# Side-chain edits in a minibinder against a WbuC family cupin

The target was a cupin fold metalloprotein of the WbuC family, from Bacteroidales.

Target sequence: MKLIDKQLIDDVSMQAKQSDRLRMNHNFHQSLDEKCHRFLNAVEPGTKVEIHRHPTKDESFVLLRGRVKVTTYHDDGTVIKSVVLCPEEGLYGVDIPKNVWHNVECLESGSVFFECKEGPFVPHEEEGVMRLQR

Starting binder sequence: MSIIERIVKTVKEIFAANPFNFDKALEQTLELLEEQREELKKAGVSDERIDLALDVLEFMGEHRGHPYNEMHVTYAIEKILKGQ

Here is the predicted structure of the unmutated complex.
């Protein structure tokens, strides 16, 4: 049994702050072959916010601390819904079905969420990244 | 140790030497794959599979908001080069 305690959350958040990408995962799955991926995802303000979707994978996440903005989009890039998650304000998480365009923007340093996503990872299966017309 | 296993081991070493700079580690990984292209081909790995691995890694490099790490990189290299 491994605890998700303050020390673990602080550790992954500190690593995110040091990272060139301003994010860090702590994976509970031991192999990307697993059918159920569970991990902590630490983000910082300045983490790049790309609109993406997972063609074959449902995902859910719960914000353990901090503040993040989650936005979902139509195929044309117009907003469907935007929510600011903050546990202190009683807004904890989201469930995002496969093929839904979304992004997550970190609004507060030290934000960490728990994420569950379908596996396995398929390296050659293209995940969608939305590119707006210029 | 097979050429693919040696490449994966070297990639793990690259990421261990760059624990907080994913872009640098990934760039070094891309260079390693190109340097090993001819040896991979001698071991029966097609140019098509090598190019696919490079394309997947380049995608990981371009999409900075995704939670890619060393585990994704080594898994992709192994699966793609082995044709799995």
């Amino acid at each position: 049994m491994k605890l998700i305690d303050k020390q673990l959350i602080d550790d992954v958040s500190m690593q995110a702050k040091q990272s060139d990408r301003l994010r860090m995962n702590h994976n509970f799955h031991q192999s990307l072959d697993e059918k159920c991926h569970r991990f902590l995802n630490a983000v910082e303000p300045g983490t790049k916010v790309e609109i993406h979707r997972h063609p074959t994978k449902d995902e859910s996440f719960v914000l353990l601390r901090g503040r993040v903005k989650v936005t979902t989009y139509h195929d044309d890039g117009t907003v469907i819904k935007s929510v600011v998650l903050c546990p202190e304000e009683g807004l904890y998480g989201v469930d995002i079905p496969k093929n839904v365009w979304h992004n997550v923007e970190c609004l507060e340093s030290g934000s960490v969420f728990f994420e569950c996503k379908e596996g396995p990872f398929v390296p050659h299966e293209e995940e969608g990244v939305m590119r707006l017309q210029r | 140790m097979s050429i693919i296993e040696r490449i994966v081991k070297t990639v793990k070493e690259i990421f261990a030497a760059n624990p907080f700079n994913f872009d640098k580690a990934l760039e070094q990984t891309l260079e390693l794959l190109e340097e090993q292209r001819e040896e991979l081909k001698k071991a029966g790995v097609s140019d098509e599979r090598i190019d696919l691995a490079l394309d997947v890694l380049e995608f990981m490099g371009e999409h900075r908001g995704h939670p890619y790490n060393e585990m994704h990189v080594t898994y992709a290299i192994e699966k793609i080069l082995k044709g799995q």

All structures and outcomes were computed, and none was confirmed by experiment.

## Step 1: Phe22Lys and Tyr75Glu

With Phe22Lys and Tyr75Glu in the binder, predicted affinity fell sharply below that of the starting design, the first baseline. Phe22, in helix 2, had rested against target Arg21, while Tyr75, in helix 4, had covered target Leu32, Asp33, Phe121 and Pro123. The variant could not be placed reliably on the target, perhaps because charges had replaced two packing rings.

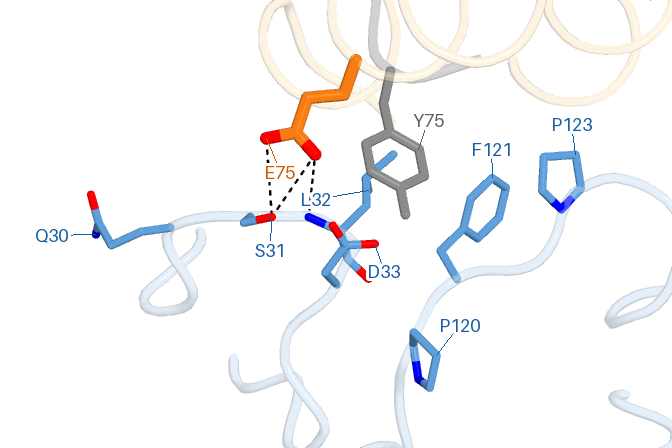
Tyr75Glu near target Leu32, Asp33, Phe121 and Pro123, with the old side chain gray, the new one orange and target residues blue. Each close-up shows one of several predicted models, with close polar atoms joined by dashes; the description keeps to bonds found in a majority of the models.

## Step 2: Glu62Arg and Ala76Ile

The Glu62Arg and Ala76Ile variant was predicted to bind worse. Reversing the charge at position 62, in helix 3, removed a salt bridge to target Arg131 and left only a glancing contact with Glu50. Ile76, in helix 4, added target Phe121 to alanine's contact with Pro123, but any benefit was apparently outweighed.

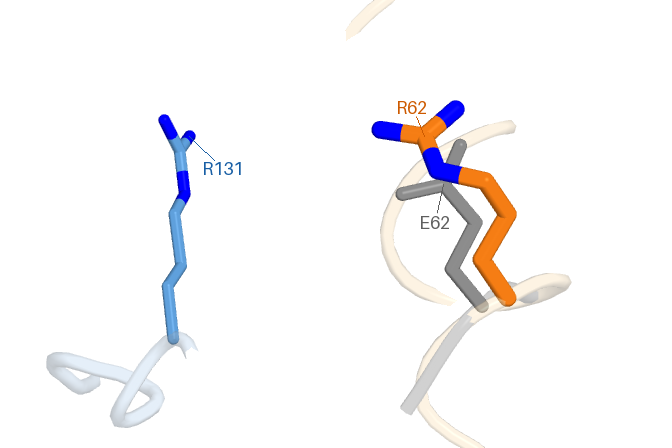
Glu62Arg beside target Arg131.

## Step 3: Gly65Ala and Met71Glu

Gly65Ala with Met71Glu left predicted affinity essentially unchanged. Ala65, in the loop between helices 3 and 4, kept the backbone hydrogen bond to target Arg23, and Glu71, in helix 4, still lay against target Leu32. Binder Phe20 lost its contact with target Gln15, at no evident cost.

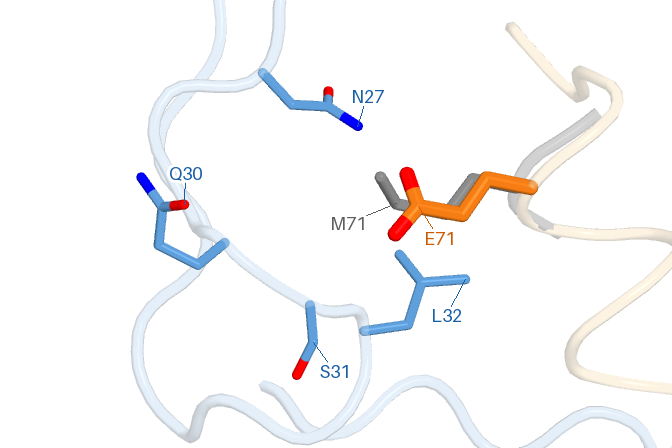
Met71Glu with target Asn27, Gln30, Ser31 and Leu32.

## Step 4: Tyr75Ile

Tyr75Ile alone lowered predicted affinity. Isoleucine reached only target Leu32, giving up tyrosine's packing against Asp33, Phe121 and Pro123 and its hydrogen bond to Asp33. Binder Glu62 and Tyr68 also lost contacts. Hydrophobicity alone seemed insufficient at a site suited to a broad ring with a hydroxyl.

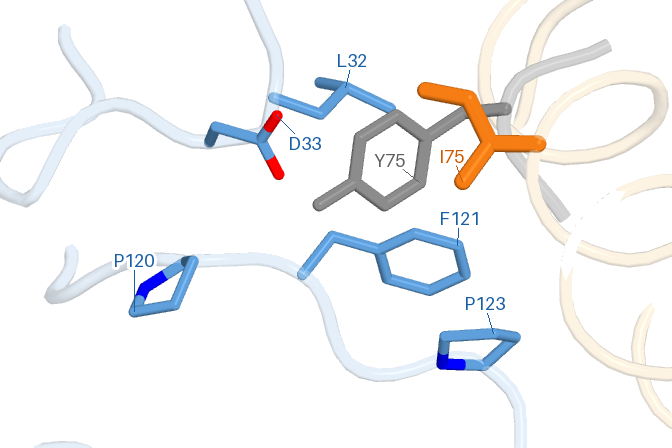
Tyr75Ile among target Leu32, Asp33, Phe121 and Pro123.

## Step 5: Arg64Asp and Pro67Ser

The loop edits Arg64Asp and Pro67Ser increased predicted affinity, and the pair became the baseline. Binder Arg64 had sat close to the like charge of target Arg21, whereas Asp64 formed salt bridges with both Arg21 and Arg23. Ser67 kept proline's backbone hydrogen bond to target Asn25 and added hydrogen bonds to Arg23 and Asn41. Either change could have helped offset the loss of binder Glu62's salt bridge.

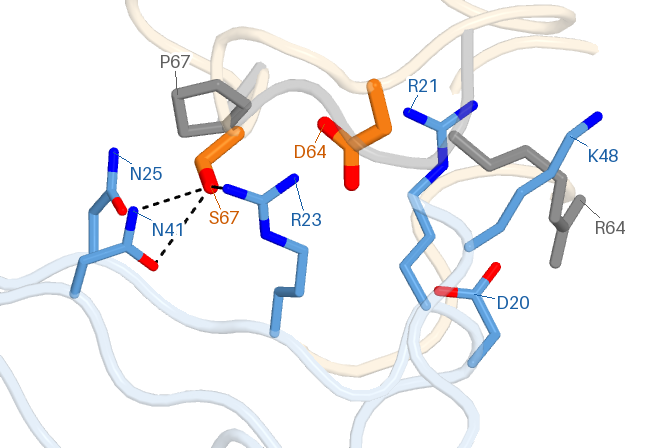
Arg64Asp and Pro67Ser with target Arg21, Arg23, Asn25 and Asn41.

## Step 6: Phe22Asn and Gly61Asp

Combining Phe22Asn with Gly61Asp gave a design inferior by the score. Asn22 retained its contacts with target Asp20 and Arg21, and Asp61, in helix 3, retained its backbone hydrogen bond to Arg21, so the edited sites offered little explanation. Nearby, binder Asn21 parted from target Asp20, and binder Ser67 lost its bond to Asn41.

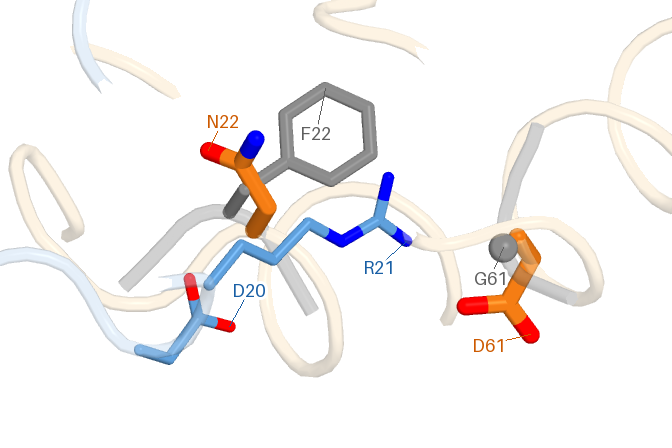
Phe22Asn and Gly61Asp beside target Asp20 and Arg21.

## Step 7: Asn21Gly and Phe22Asp

Asn21Gly and Phe22Asp together were predicted to bind much more weakly. Glycine, in the loop before helix 2, only grazed target Asp20, against which asparagine had packed. Asp22 kept the old contacts but brought a negative charge toward that same aspartate, a possible penalty. Binder Met60, Asp64 and Ser67 also lost contacts with target Arg21 or Arg23, despite some gains elsewhere.

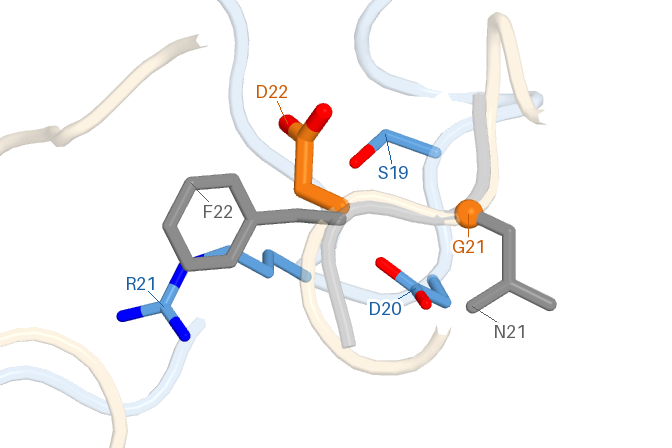
Phe22Asp and Asn21Gly with target Ser19, Asp20 and Arg21.

## Step 8: Gly65Glu and Tyr68Asp

The score scarcely distinguished Gly65Glu with Tyr68Asp from the baseline. In the loop, Glu65 traded a backbone hydrogen bond to target His52 for bonds to Arg23 and the Glu50 backbone. Asp68 formed salt bridges with target Arg21 and Arg23 but surrendered tyrosine's packing on Phe121 and hydrogen bond to Glu127. Gains and losses may have cancelled.

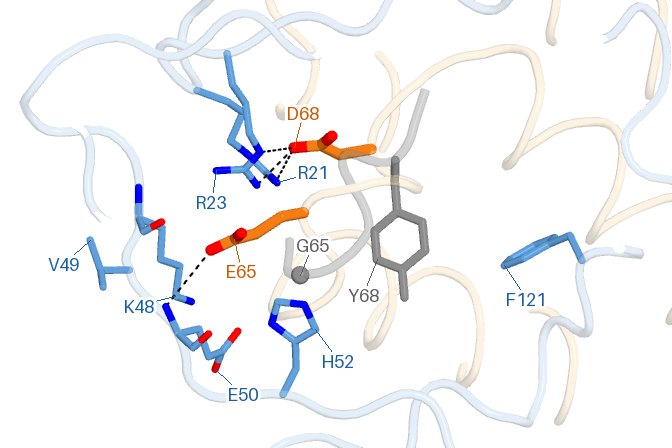
Gly65Glu and Tyr68Asp with target Arg21, Arg23, Glu50, His52 and Phe121.

## Step 9: Phe20Val and Asn21Gln

After Phe20Val and Asn21Gln, the design was predicted to bind more tightly, and both edits were carried forward. The smaller Val20 preserved the loop's packing against target Gln15, Gln18 and Met24 and also met Ser19. The longer Gln21 still lay against target Asp20 and gained a hydrogen bond to the Gln18 backbone. Binder Asp23 gained packing too, suggesting a closer fit that could not be credited to either edit alone.

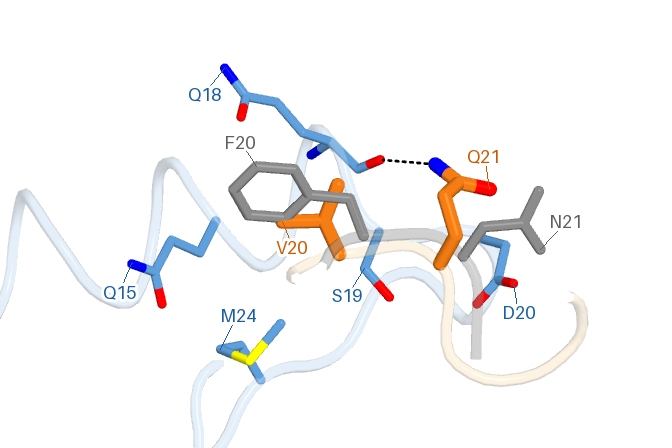
Phe20Val and Asn21Gln against target Gln15, Gln18, Ser19, Asp20 and Met24.

## Step 10: Phe22Thr and Tyr75Asn

Phe22Thr paired with Tyr75Asn caused a large decrease in predicted affinity. The binder adopted a different pose, in which Thr22 bonded to target Asn25 instead of Asp20 and Asn75 made no lasting contact. As in step 1, replacing both rings appeared to unsettle the whole arrangement.

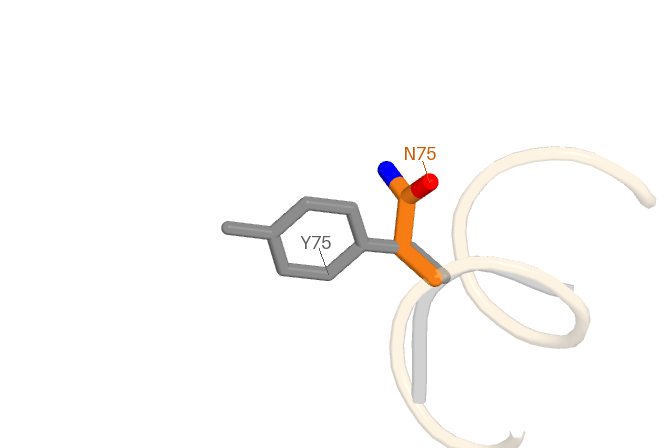
Tyr75Asn, with the old binder laid onto the new pose and no target residue near enough to draw.

## Step 11: His66Gly and Ser67Gly

His66Gly and Ser67Gly made no appreciable difference to predicted affinity. His66 had only brushed target His54, Lys117 and Glu127, so its removal sacrificed little. Gly67 kept the backbone bond to target Asn25 but lost serine's hydrogen bonds to Arg23 and Asn41, while binder Tyr68 gained a backbone bond to Arg23.

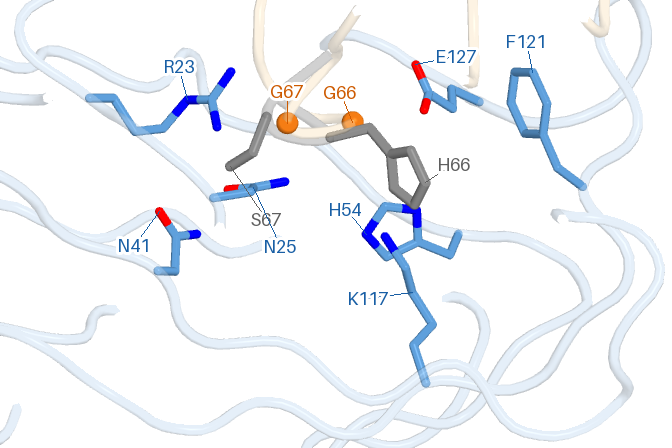
His66Gly and Ser67Gly with target Arg23, Asn25, Asn41, His54, Lys117 and Glu127.

## Step 12: His66Gly

On its own, His66Gly was superior by the score and entered the baseline. Gly66 made a backbone hydrogen bond to target Glu127, binder Ser67 gained packing on Phe39, and binder Tyr68 bonded through its backbone to Arg23. Glycine's small size and flexibility probably let the loop settle closer. Comparison with step 11 implied that the benefit depended on keeping Ser67.

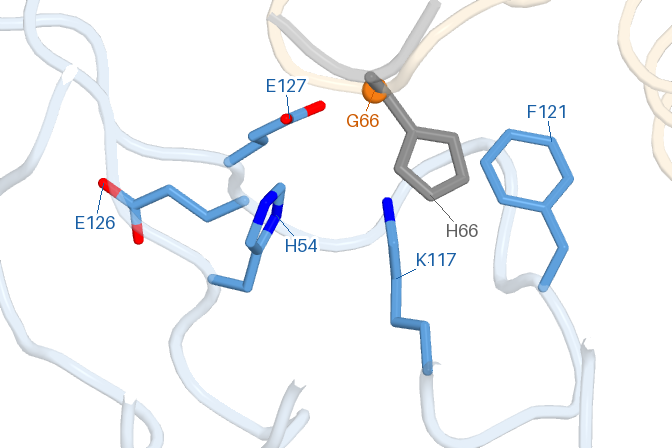
His66Gly near target His54, Lys117 and Glu127.

## Step 13: His72Glu and Tyr75Leu

Predicted affinity was lower with His72Glu and Tyr75Leu in helix 4. Glu72 packed against target Leu32 and Phe121 as histidine had, though it placed a charge on a nonpolar surface. Leu75 touched those same residues but no longer reached Asp33 or Pro123, a shortfall resembling that of isoleucine.

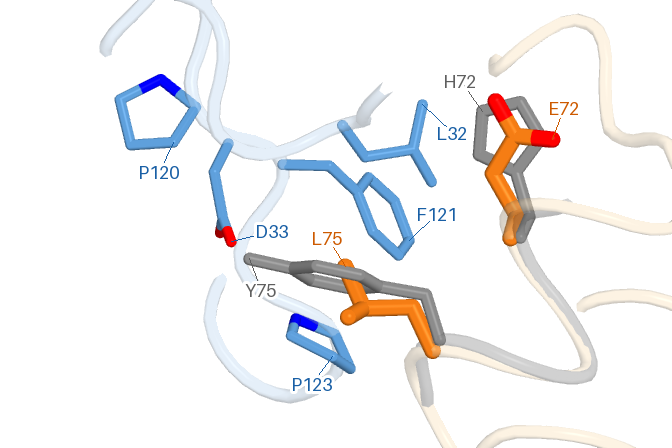
Tyr75Leu and His72Glu with target Leu32, Asp33, Phe121 and Pro123.

## Step 14: Asp64Ile

The single edit Asp64Ile was predicted to bind far worse. Isoleucine packed against target Arg21, Arg23, Thr47 and Lys48 but could not replace the salt bridges to the arginines. Binder Glu62, His63 and Gly66 also lost backbone hydrogen bonds. This basic patch appeared to need a complementary charge more than added packing.

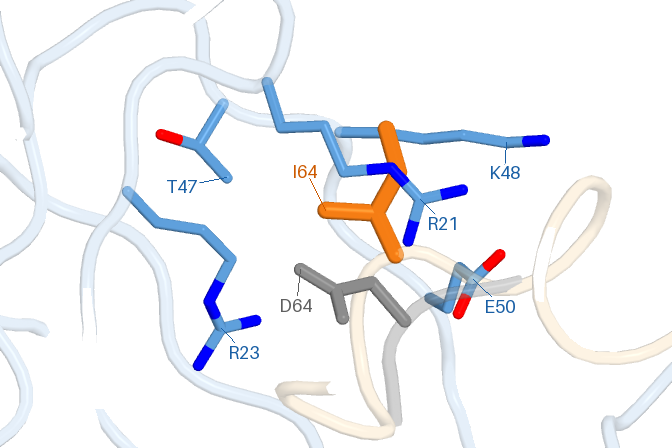
Asp64Ile among target Arg21, Arg23, Thr47, Lys48 and Glu50.

## Step 15: Arg6Lys and His72Asn

With Arg6Lys and His72Asn, predicted affinity held level. Position 6, in helix 1, made no persistent target contact with either side chain. Asn72 maintained the packing on target Leu32 and Phe121, although binder Asp64 and Gly65 lost their backbone bonds to target Glu50.

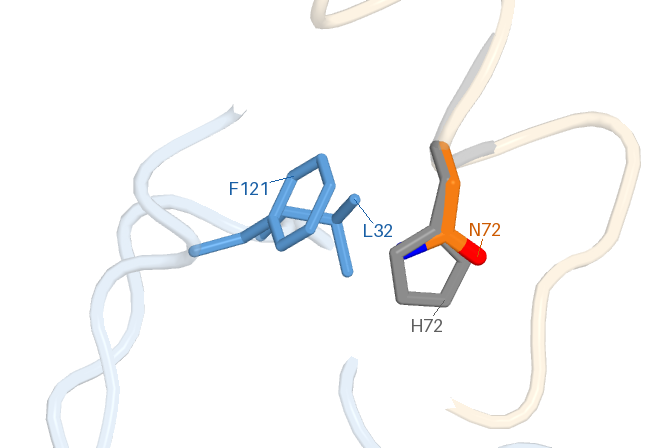
His72Asn beside target Leu32 and Phe121.

## Step 16: Lys12Arg

Lys12Arg was neutral by the score. This helix 1 position did not engage the target before or after the edit, and the exchange conserved its positive charge.

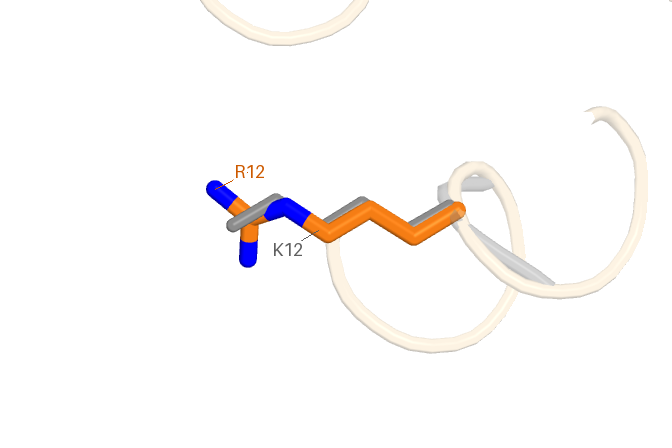
Lys12Arg, with no target residue close enough to be drawn.

## Step 17: Lys12Arg and Her72Asn

Lys12Arg together with His72Asn was predicted to bind about as well as the baseline. Arg12 stayed clear of the target, Asn72 still met target Leu32 and Phe121, and the same backbone bonds to Glu50 disappeared. Since Lys12Arg alone had been neutral, position 72 apparently did not require a ring.

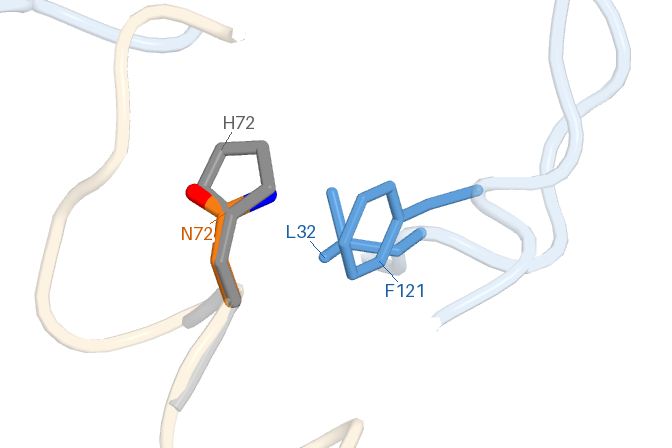
His72Asn against target Leu32 and Phe121.

## Step 18: Gln21Asp and Tyr68Arg

Predicted affinity dropped steeply with Gln21Asp and Tyr68Arg. Binder Asp21 lost the hydrogen bond to the target Gln18 backbone and sat near the negative target Asp20. Arg68 kept its packing on target Phe121 and formed a salt bridge with Glu127, but it approached the positive Lys117 and lost the backbone bond to Arg23. Repulsion at either site could have contributed.

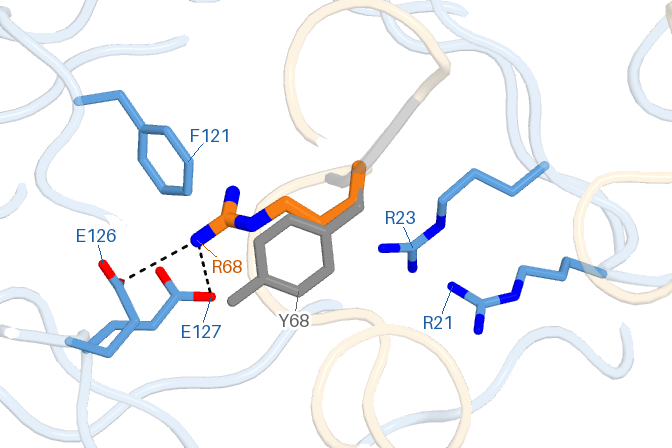
Tyr68Arg with target Arg21, Arg23, Phe121 and Glu127.

## Step 19: Phe22Tyr and Gly66Leu

Phe22Tyr with Gly66Leu was predicted to bind more weakly. Tyr22 reproduced phenylalanine's contacts, although binder Val20 and Gln21 lost bonds to target Ser19 and Gln18. Leu66 packed against target His52, Glu127 and Val129 but forfeited the backbone hydrogen bond to Glu127. Like histidine, leucine may have been too bulky for the loop's preferred fit.

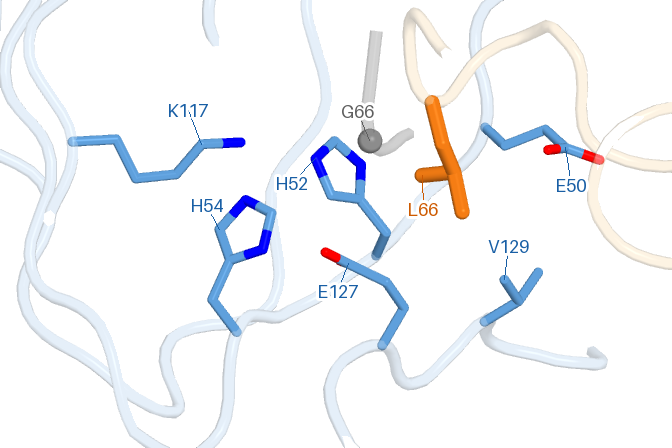
Gly66Leu among target His52, Glu127 and Val129.

## The final design

The best design was that of step 12, which carried Phe20Val, Asn21Gln, Arg64Asp, His66Gly and Pro67Ser. It was predicted to bind far better than the starting design, with a confidently modelled interface.

Final binder sequence: MSIIERIVKTVKEIFAANPVQFDKALEQTLELLEEQREELKKAGVSDERIDLALDVLEFMGEHDGGSYNEMHVTYAIEKILKGQ

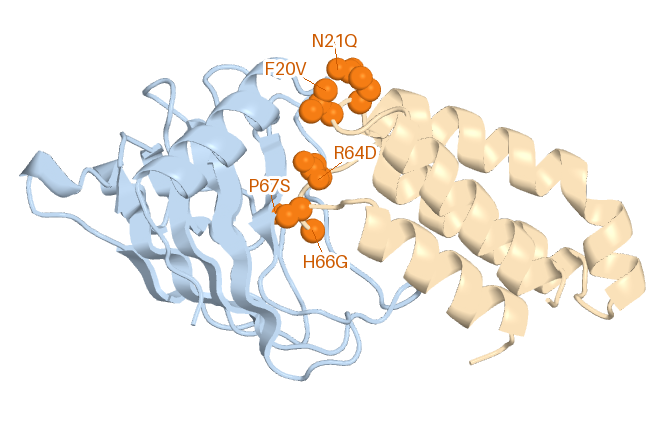
The final complex, with the target pale blue, the binder pale orange and side chains that differ from the start shown as orange spheres.

## What the predictions favored

In the loop between helices 3 and 4, the predictions favored an acid at binder position 64, facing target Arg21 and Arg23. Glycine suited position 66, bonding to target Glu127, and serine suited position 67, with its hydroxyl reaching target Asn41.

In helix 4, they favored tyrosine at position 75, spanning target Leu32, Phe121 and Pro123 and bonding to Asp33. Around target Asp20, they favored compact valine at binder position 20 together with glutamine at 21. Phe22 seemed worth retaining, since every variant replacing it fared worse, although it was never edited alone.

The predictions argued against a hydrophobic residue at 64, bulk at 66 and smaller side chains at 75. Paired edits also cautioned against acids at 21 or 22 and arginine at 62 or 68. Positions 65 and 71, asparagine at 72 and conservative exchanges in helix 1 offered latitude but no predicted gain.